# Side-chain replacements in a minibinder for a Vibrio lentus winged helix-turn-helix protein

The target was a winged helix-turn-helix domain-containing protein from Vibrio lentus.

Target sequence: MRPLPFKVLVYLLEHQGQCISREELFEECWQGVLVTDQSLTNTISYIRKVIKNLNTDELKLKTISKKGYSLSVTKISNLKHQVPLKLKTEMC

Starting minibinder sequence: SYKDLAKRLEKIALENPSDNIVKAGLKIAKDLLKDVDPDDKDEIKDLEDAIKILEDTYEKVLALKANS

Computed backbone of the complex, before any changes:
């Protein structure tokens, strides 16, 4: 039962930015095992805590109400060697 | 297996290099190792192999970012 946080993390990252339904997480990460919604909620809460403790803006785990969860990896631009553009005035 | 999960995470972390992805996986794997039944030698080995893979991945990610 215990390996499920690792599997959920990997699955969400393999589908970065996609909303993955609760049903899909149950099928992919708890395949063939009777678990409660509380088990998934506890797993997500744990993963969110792990990400928070990294103190980074790169990883964002979102709860999408009544639909599921997504884990986004925000590409942090390597602005250091792009800087001469003031401005990338059209970035927005 | 944890080892297989670590390999999947390695692929993700090297694709668009991210040390934070590796750090998240390492934290989870080390927490699992802390709580594993000390008599379950196979699970301990599996977790130790996974951690080794992720530690090596972390070094690879740092090398990729340093060379960019």
């Amino acid at each position: 039962m215990r390996p499920l946080p690792f599997k959920v993390l990997v699955y969400l990252l393999e589908h970065q930015g996609q909303c993955i339904s609760r049903e899909e997480l149950f099928e992919e990460c708890w395949q063939g095992v009777l678990v409660t919604d509380q088990s998934l909620t506890n797993t997500i809460s744990y993963i969110r805590k792990v990400i928070k403790n990294l103190n980074t803006d790169e990883l964002k785990l979102k709860t999408i109400s009544k639909k599921g969860y997504s884990l986004s990896v925000t590409k942090i631009s390597n602005l250091k060697h792009q800087v001469p553009l003031k401005l990338k005035t059209e970035m927005c | 297996s944890y080892k297989d999960l670590a390999k999947r995470l390695e692929k993700i972390a090297l694709e668009n290099p991210s040390d934070n992805i590796v750090k998240a996986g390492l934290k989870i794997a080390k927490d699992l190792l802390k709580d594993v039944d000390p008599d379950d030698k196979d699970e301990i080995k599996d977790l130790e192999d996974a951690i080794k893979i992720l530690e090596d991945t972390y070094e690879k990610v740092l090398a990729l970012k340093a060379n960019s």

All structures and effects on binding described here were computed rather than measured, and may be mistaken.

## 1. Ala6His and Ile28Met

The first mutant, Ala6His with Ile28Met, was predicted to bind worse than the starting design, which was retained. In the binder's second helix, Ile28 had rested against the target's Pro5, Phe6, Leu9 and Tyr46. Methionine kept these partners and also reached target Ile47 and Val50, while position 6, in the first helix, only grazed Phe6 before and after. The wider reach may not have repaid the cost of ordering a flexible methionine, although the histidine could equally have been responsible.

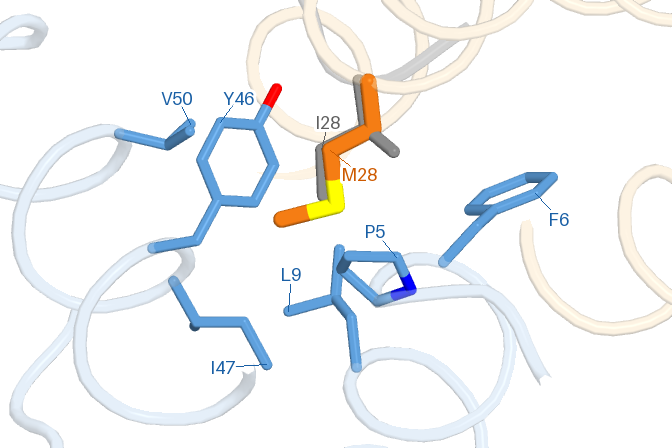
Ile28Met, with the old side chain in gray, the new one in orange and target Pro5, Phe6, Leu9, Tyr46, Ile47 and Val50 in blue. Throughout, dashed lines are the polar contacts of just the one model drawn; the text goes by what most predictions agree on, which may be fewer bonds.

## 2. Lys23Arg and Leu32Ala

Lys23Arg and Leu32Ala, both in the second helix, were together predicted to boost binding and were carried forward. Arginine lay against target Leu54 as lysine had, and alanine gave up the leucine's contact with target Arg2. Elsewhere, binder Ala6 and Leu9 settled onto target Phe6, and binder Asp31 onto target Tyr46. Trimming position 32 may have let the helices seat more closely, but neither replacement was tested alone.

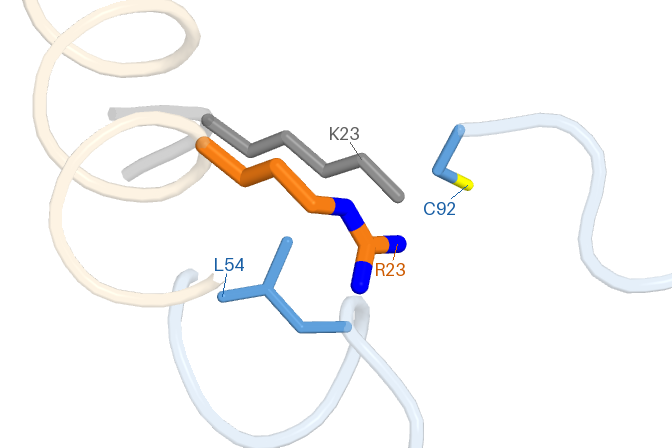
Lys23Arg, shown with target Leu54 and Cys92.

## 3. Asn20Ser and Ala24Lys

The mutant bearing Asn20Ser and Ala24Lys was expected to be a far weaker binder than the best design so far. Early in the second helix, Asn20 had formed hydrogen bonds to target Thr56 and Glu58; the shorter serine lost them and merely leaned on Glu58. Ala24 had sat lightly against target Leu9, Val50, Leu54 and Leu59, whereas lysine pressed into Val50, Ile51, Leu54 and Leu59, and binder Arg23 lost its contact with target Leu54. The missing hydrogen bonds, a bulky charged group among hydrophobic residues, or both could explain the large decline.

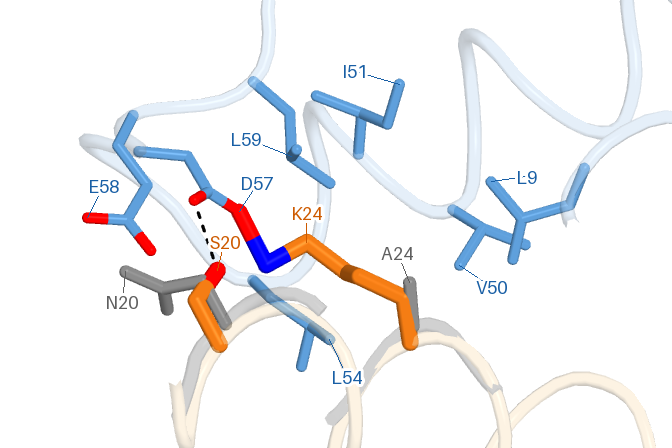
Asn20Ser and Ala24Lys, with target residues including Val50, Ile51, Leu54, Glu58 and Leu59.

## 4. Ile28Leu, Thr57Ile and Leu62Lys

The combination of Ile28Leu, Thr57Ile and Leu62Lys underperformed in silico and was set aside. Leucine met the same target residues as isoleucine in the best design so far (Pro5, Phe6, Leu9, Tyr46 and Val50), although binder Ala6 slipped off target Phe6. Positions 57 and 62, in the third helix, had no lasting contact with the target in either form. The hydrophobic patch may suit isoleucine's branching better, but an indirect effect of the third helix could not be excluded.

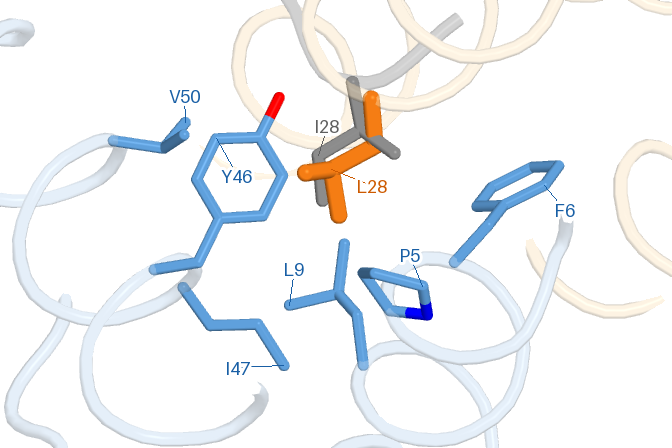
Ile28Leu among target Pro5, Phe6, Leu9, Tyr46, Ile47 and Val50.

## 5. Lys11Arg, Pro17Glu and Ala29Leu

With Lys11Arg, Pro17Glu and Ala29Leu, the mutant was predicted to bind better and became the best design so far. In the second helix, Leu29 reached target Phe6, which alanine had not engaged. Position 11 stayed off the interface, and loop position 17 lost a faint contact with target Lys75. Binder Asn16 also met target Val73, and binder Asp19 no longer lay near the like charge of target Glu58. Fuller burial of the aromatic ring and reduced repulsion were both plausible causes, though no single replacement could be credited.

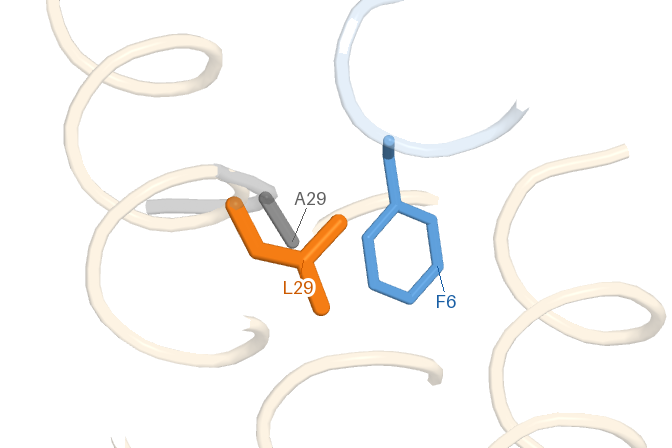
Ala29Leu beside target Phe6.

## 6. Leu5Met and Glu15Arg

Leu5Met and Glu15Arg, in the first helix, were predicted to be tolerated without benefit and were not kept. Leu5 had covered target Phe6, Lys7 and Val10, and methionine exchanged Val10 for Pro3. Arg15 brushed target Lys75, where glutamate had lacked a partner, and binder Glu43 gained a hydrogen bond to the backbone of target Met1. The trade of nonpolar contacts at position 5 may have been roughly even.

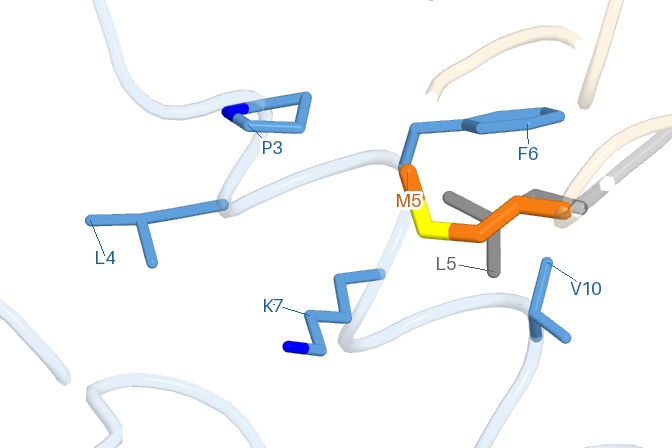
Leu5Met with target Pro3, Leu4, Phe6, Lys7 and Val10.

## 7. Ile12Val and Ser68Gln

Predicted binding was about the same after Ile12Val and Ser68Gln, so the best design so far stood. In the first helix, valine rested on target Leu13 and Glu14 just as isoleucine had, suggesting that the extra carbon was dispensable. Residue 68, at the binder's C-terminus, had no stable partner on the target in either form.

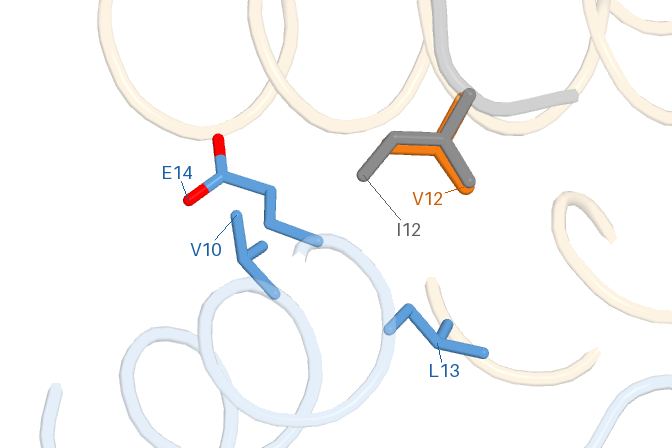
Ile12Val next to target Val10, Leu13 and Glu14.

## 8. Leu5His, Tyr58Gly and Leu62Tyr

The mutant combining Leu5His, Tyr58Gly and Leu62Tyr performed much like the best design so far in silico and was not adopted. Histidine preserved the leucine's contacts with target Phe6, Lys7 and Val10, so this site appeared to accept a more polar ring. Neither third-helix position engaged the target before or after, and binder Ile28 lost its contact with target Val50 at no evident net cost.

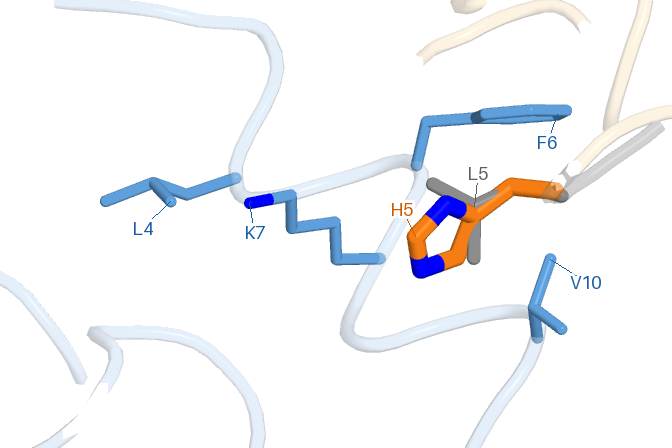
Leu5His with target Leu4, Phe6, Lys7 and Val10.

## 9. Arg8Tyr, Leu62Val and Lys65Phe

Together, Arg8Tyr, Leu62Val and Lys65Phe were predicted to diminish binding and were discarded. From the first helix, Arg8 had lain across target Val10 and formed a salt bridge with target Glu14. The uncharged tyrosine only skimmed both, and binder Asp19 again came close to the like charge of target Glu58. Because positions 62 and 65 remained off the interface, losing the arginine was the likeliest cause, although it was not isolated.

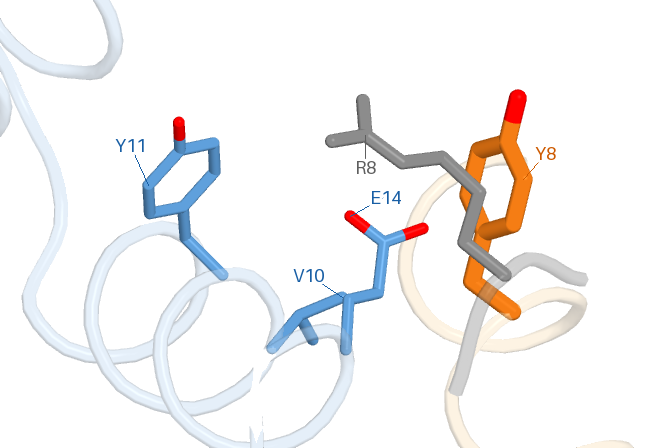
Arg8Tyr near target Val10, Tyr11 and Glu14.

## 10. Ile12Val, Lys52Ala and Glu59Ala

Ile12Val returned with Lys52Ala and Glu59Ala, giving a mutant expected to be neither a stronger nor a weaker binder. Valine again held the contacts with target Leu13 and Glu14, and the third-helix alanines, like the charged residues they replaced, did not engage the target. A new hydrogen bond from binder Tyr2 to the backbone of target Arg2 brought no apparent advantage, and nothing was carried forward.

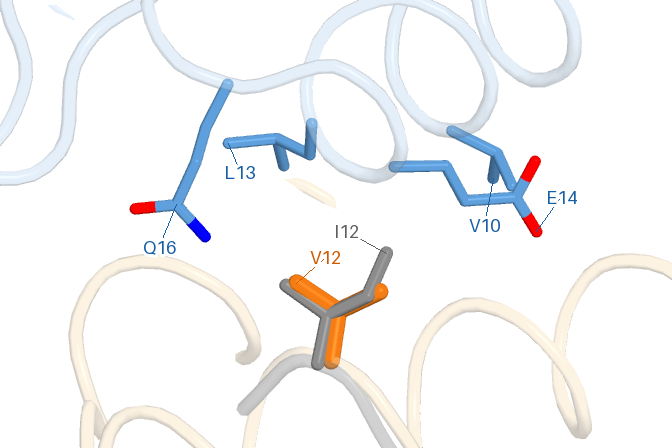
Ile12Val with target Val10, Leu13, Glu14 and Gln16.

## 11. Leu5Met, Ile12Val and Val36Ala

The replacements Leu5Met, Ile12Val and Val36Ala were predicted to be neutral as a group and were not retained. Methionine stayed on target Phe6 and Lys7 but left Val10, while Val12 kept the isoleucine's partners. Loop position 36 remained out of contact. Binder Arg8 now also nestled against target Glu14, which may have offset the loss at position 5.

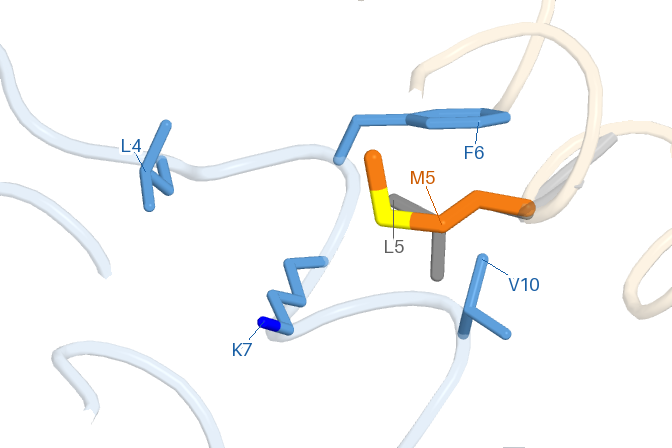
Leu5Met alongside target Leu4, Phe6, Lys7 and Val10.

## 12. Ile12Val, Asp19Glu and Ser68Gln

A mutant with Ile12Val, Asp19Glu and Ser68Gln was predicted to bind about as well as the best design so far, which remained in place. Position 12 still touched target Leu13 and Glu14, and positions 19 and 68 made no persistent contact. Lengthening the acid at the start of the second helix conserved its charge and apparently mattered little.

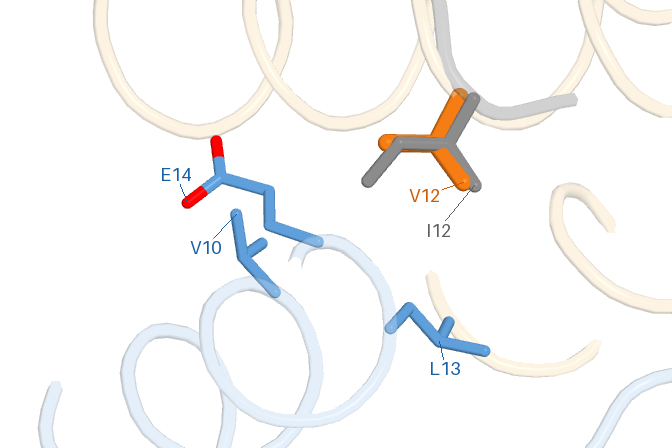
Ile12Val beside target Val10, Leu13 and Glu14.

## 13. Leu5Met, Lys41Tyr and Leu62Met

No appreciable change in binding was predicted for Leu5Met, Lys41Tyr and Leu62Met, and they were dropped. Methionine once more retained target Phe6 and Lys7 without Val10, and binder Ile28 drew away from target Val50. Positions 41 and 62, in the third helix, stayed clear of the interface. The contacts did not explain why these losses went unpenalized.

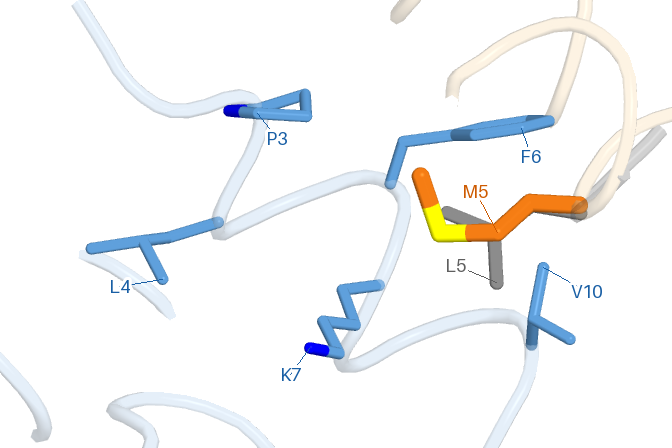
Leu5Met among target Pro3, Leu4, Phe6, Lys7 and Val10.

## 14. Ile12Val and Asp39Asn

Pairing Ile12Val with Asp39Asn was predicted to be tolerated but did not displace the best design so far. Valine maintained the contacts with target Leu13 and Glu14, and asparagine removed a charge from a binder loop outside the interface. Binder Asp31 no longer fitted closely against target Tyr46, seemingly with little consequence.

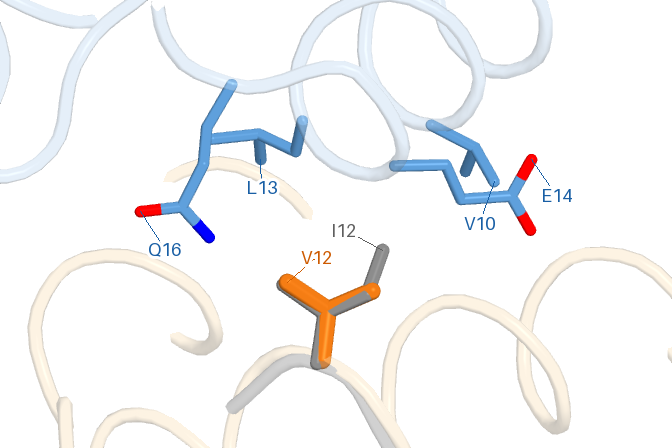
Ile12Val near target Val10, Leu13, Glu14 and Gln16.

## 15. Tyr2Pro, Leu5Ile and Ile12Gln

The mutant carrying Tyr2Pro, Leu5Ile and Ile12Gln roughly matched the best design so far in silico and was not taken further. Near the binder's N-terminus, Tyr2 had lain against target Leu4 and Phe6, whereas proline only glanced off Arg2 and Phe6. Ile5 and Gln12 kept their predecessors' partners, glutamine perhaps through its methylene groups. New contacts from binder Leu29 and Leu47 to target Pro3 may have compensated for the missing ring.

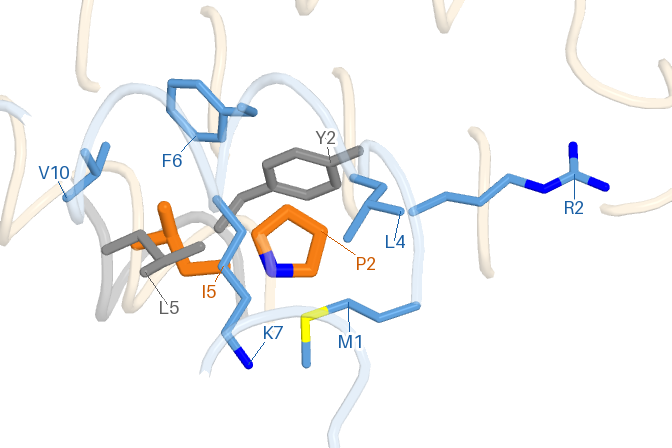
Leu5Ile and Tyr2Pro with target Met1, Arg2, Leu4, Phe6, Lys7 and Val10.

## 16. Ile12Val and Glu43Lys

Ile12Val with Glu43Lys was predicted neither to boost nor to diminish binding, and the pair was not kept. Valine reproduced the isoleucine's contacts with target Leu13 and Glu14. Reversing the charge at position 43, in the third helix, probably had little effect because neither side chain engaged the target consistently.

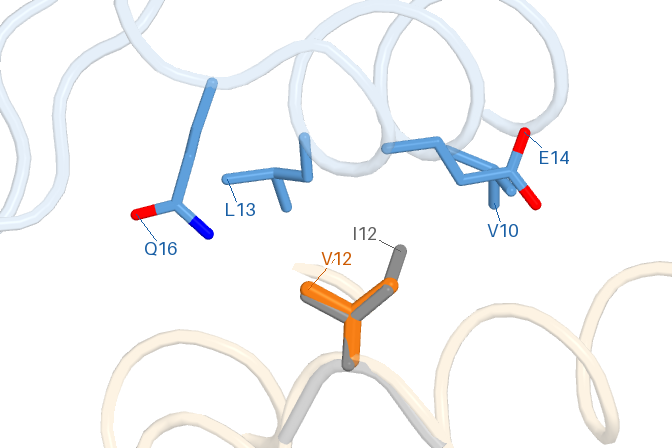
Ile12Val, shown with target Val10, Leu13, Glu14 and Gln16.

## The final design and what the target favored

The best design overall was mutant 5, which carried Lys11Arg, Pro17Glu, Lys23Arg, Ala29Leu and Leu32Ala. It was expected to be a stronger binder than the starting design, and its interface was modelled with confidence.

Final sequence: SYKDLAKRLERIALENESDNIVRAGLKILKDALKDVDPDDKDEIKDLEDAIKILEDTYEKVLALKANS

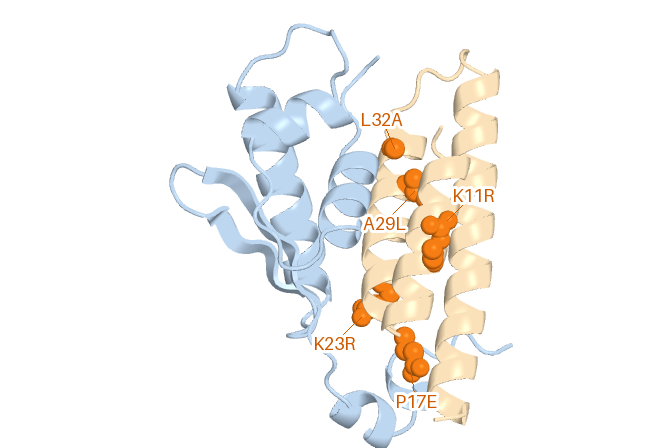
The whole final complex, with the target in pale blue, the binder in pale orange and the side chains that differ from the start as orange spheres.

The predictions favored a largely nonpolar enclosure for target Phe6, supplied by the binder's Tyr2, Leu5, Ala6, Leu9, Ile28, Leu29 and Leu54. Isoleucine at position 28 also spanned target Pro5, Leu9, Tyr46 and Val50. Leucine at 29, and a small residue at 32 together with arginine at 23, belonged to the combinations predicted to be advantageous.

Around this center, the favored design placed polar partners: binder Arg8 in a salt bridge with target Glu14, binder Asn20 hydrogen-bonded to target Thr56 and Glu58, binder Ser18 to Glu58, and binder Asp31 to target Tyr46. Binder positions 5 and 12 were permissive, accepting methionine, histidine or isoleucine at the former and valine or glutamine at the latter, and no mutant that altered the third helix gave a predicted gain.

Because replacements always came in groups, the warnings remain inferences. The predictions argued against exchanging Ile28 for methionine or leucine, giving up the positive charge at position 8, or letting an acid approach target Glu58. Above all, they favored keeping the hydrogen-bonding asparagine at position 20 together with a small, uncharged residue at 24, facing the target's hydrophobic Val50, Leu54 and Leu59.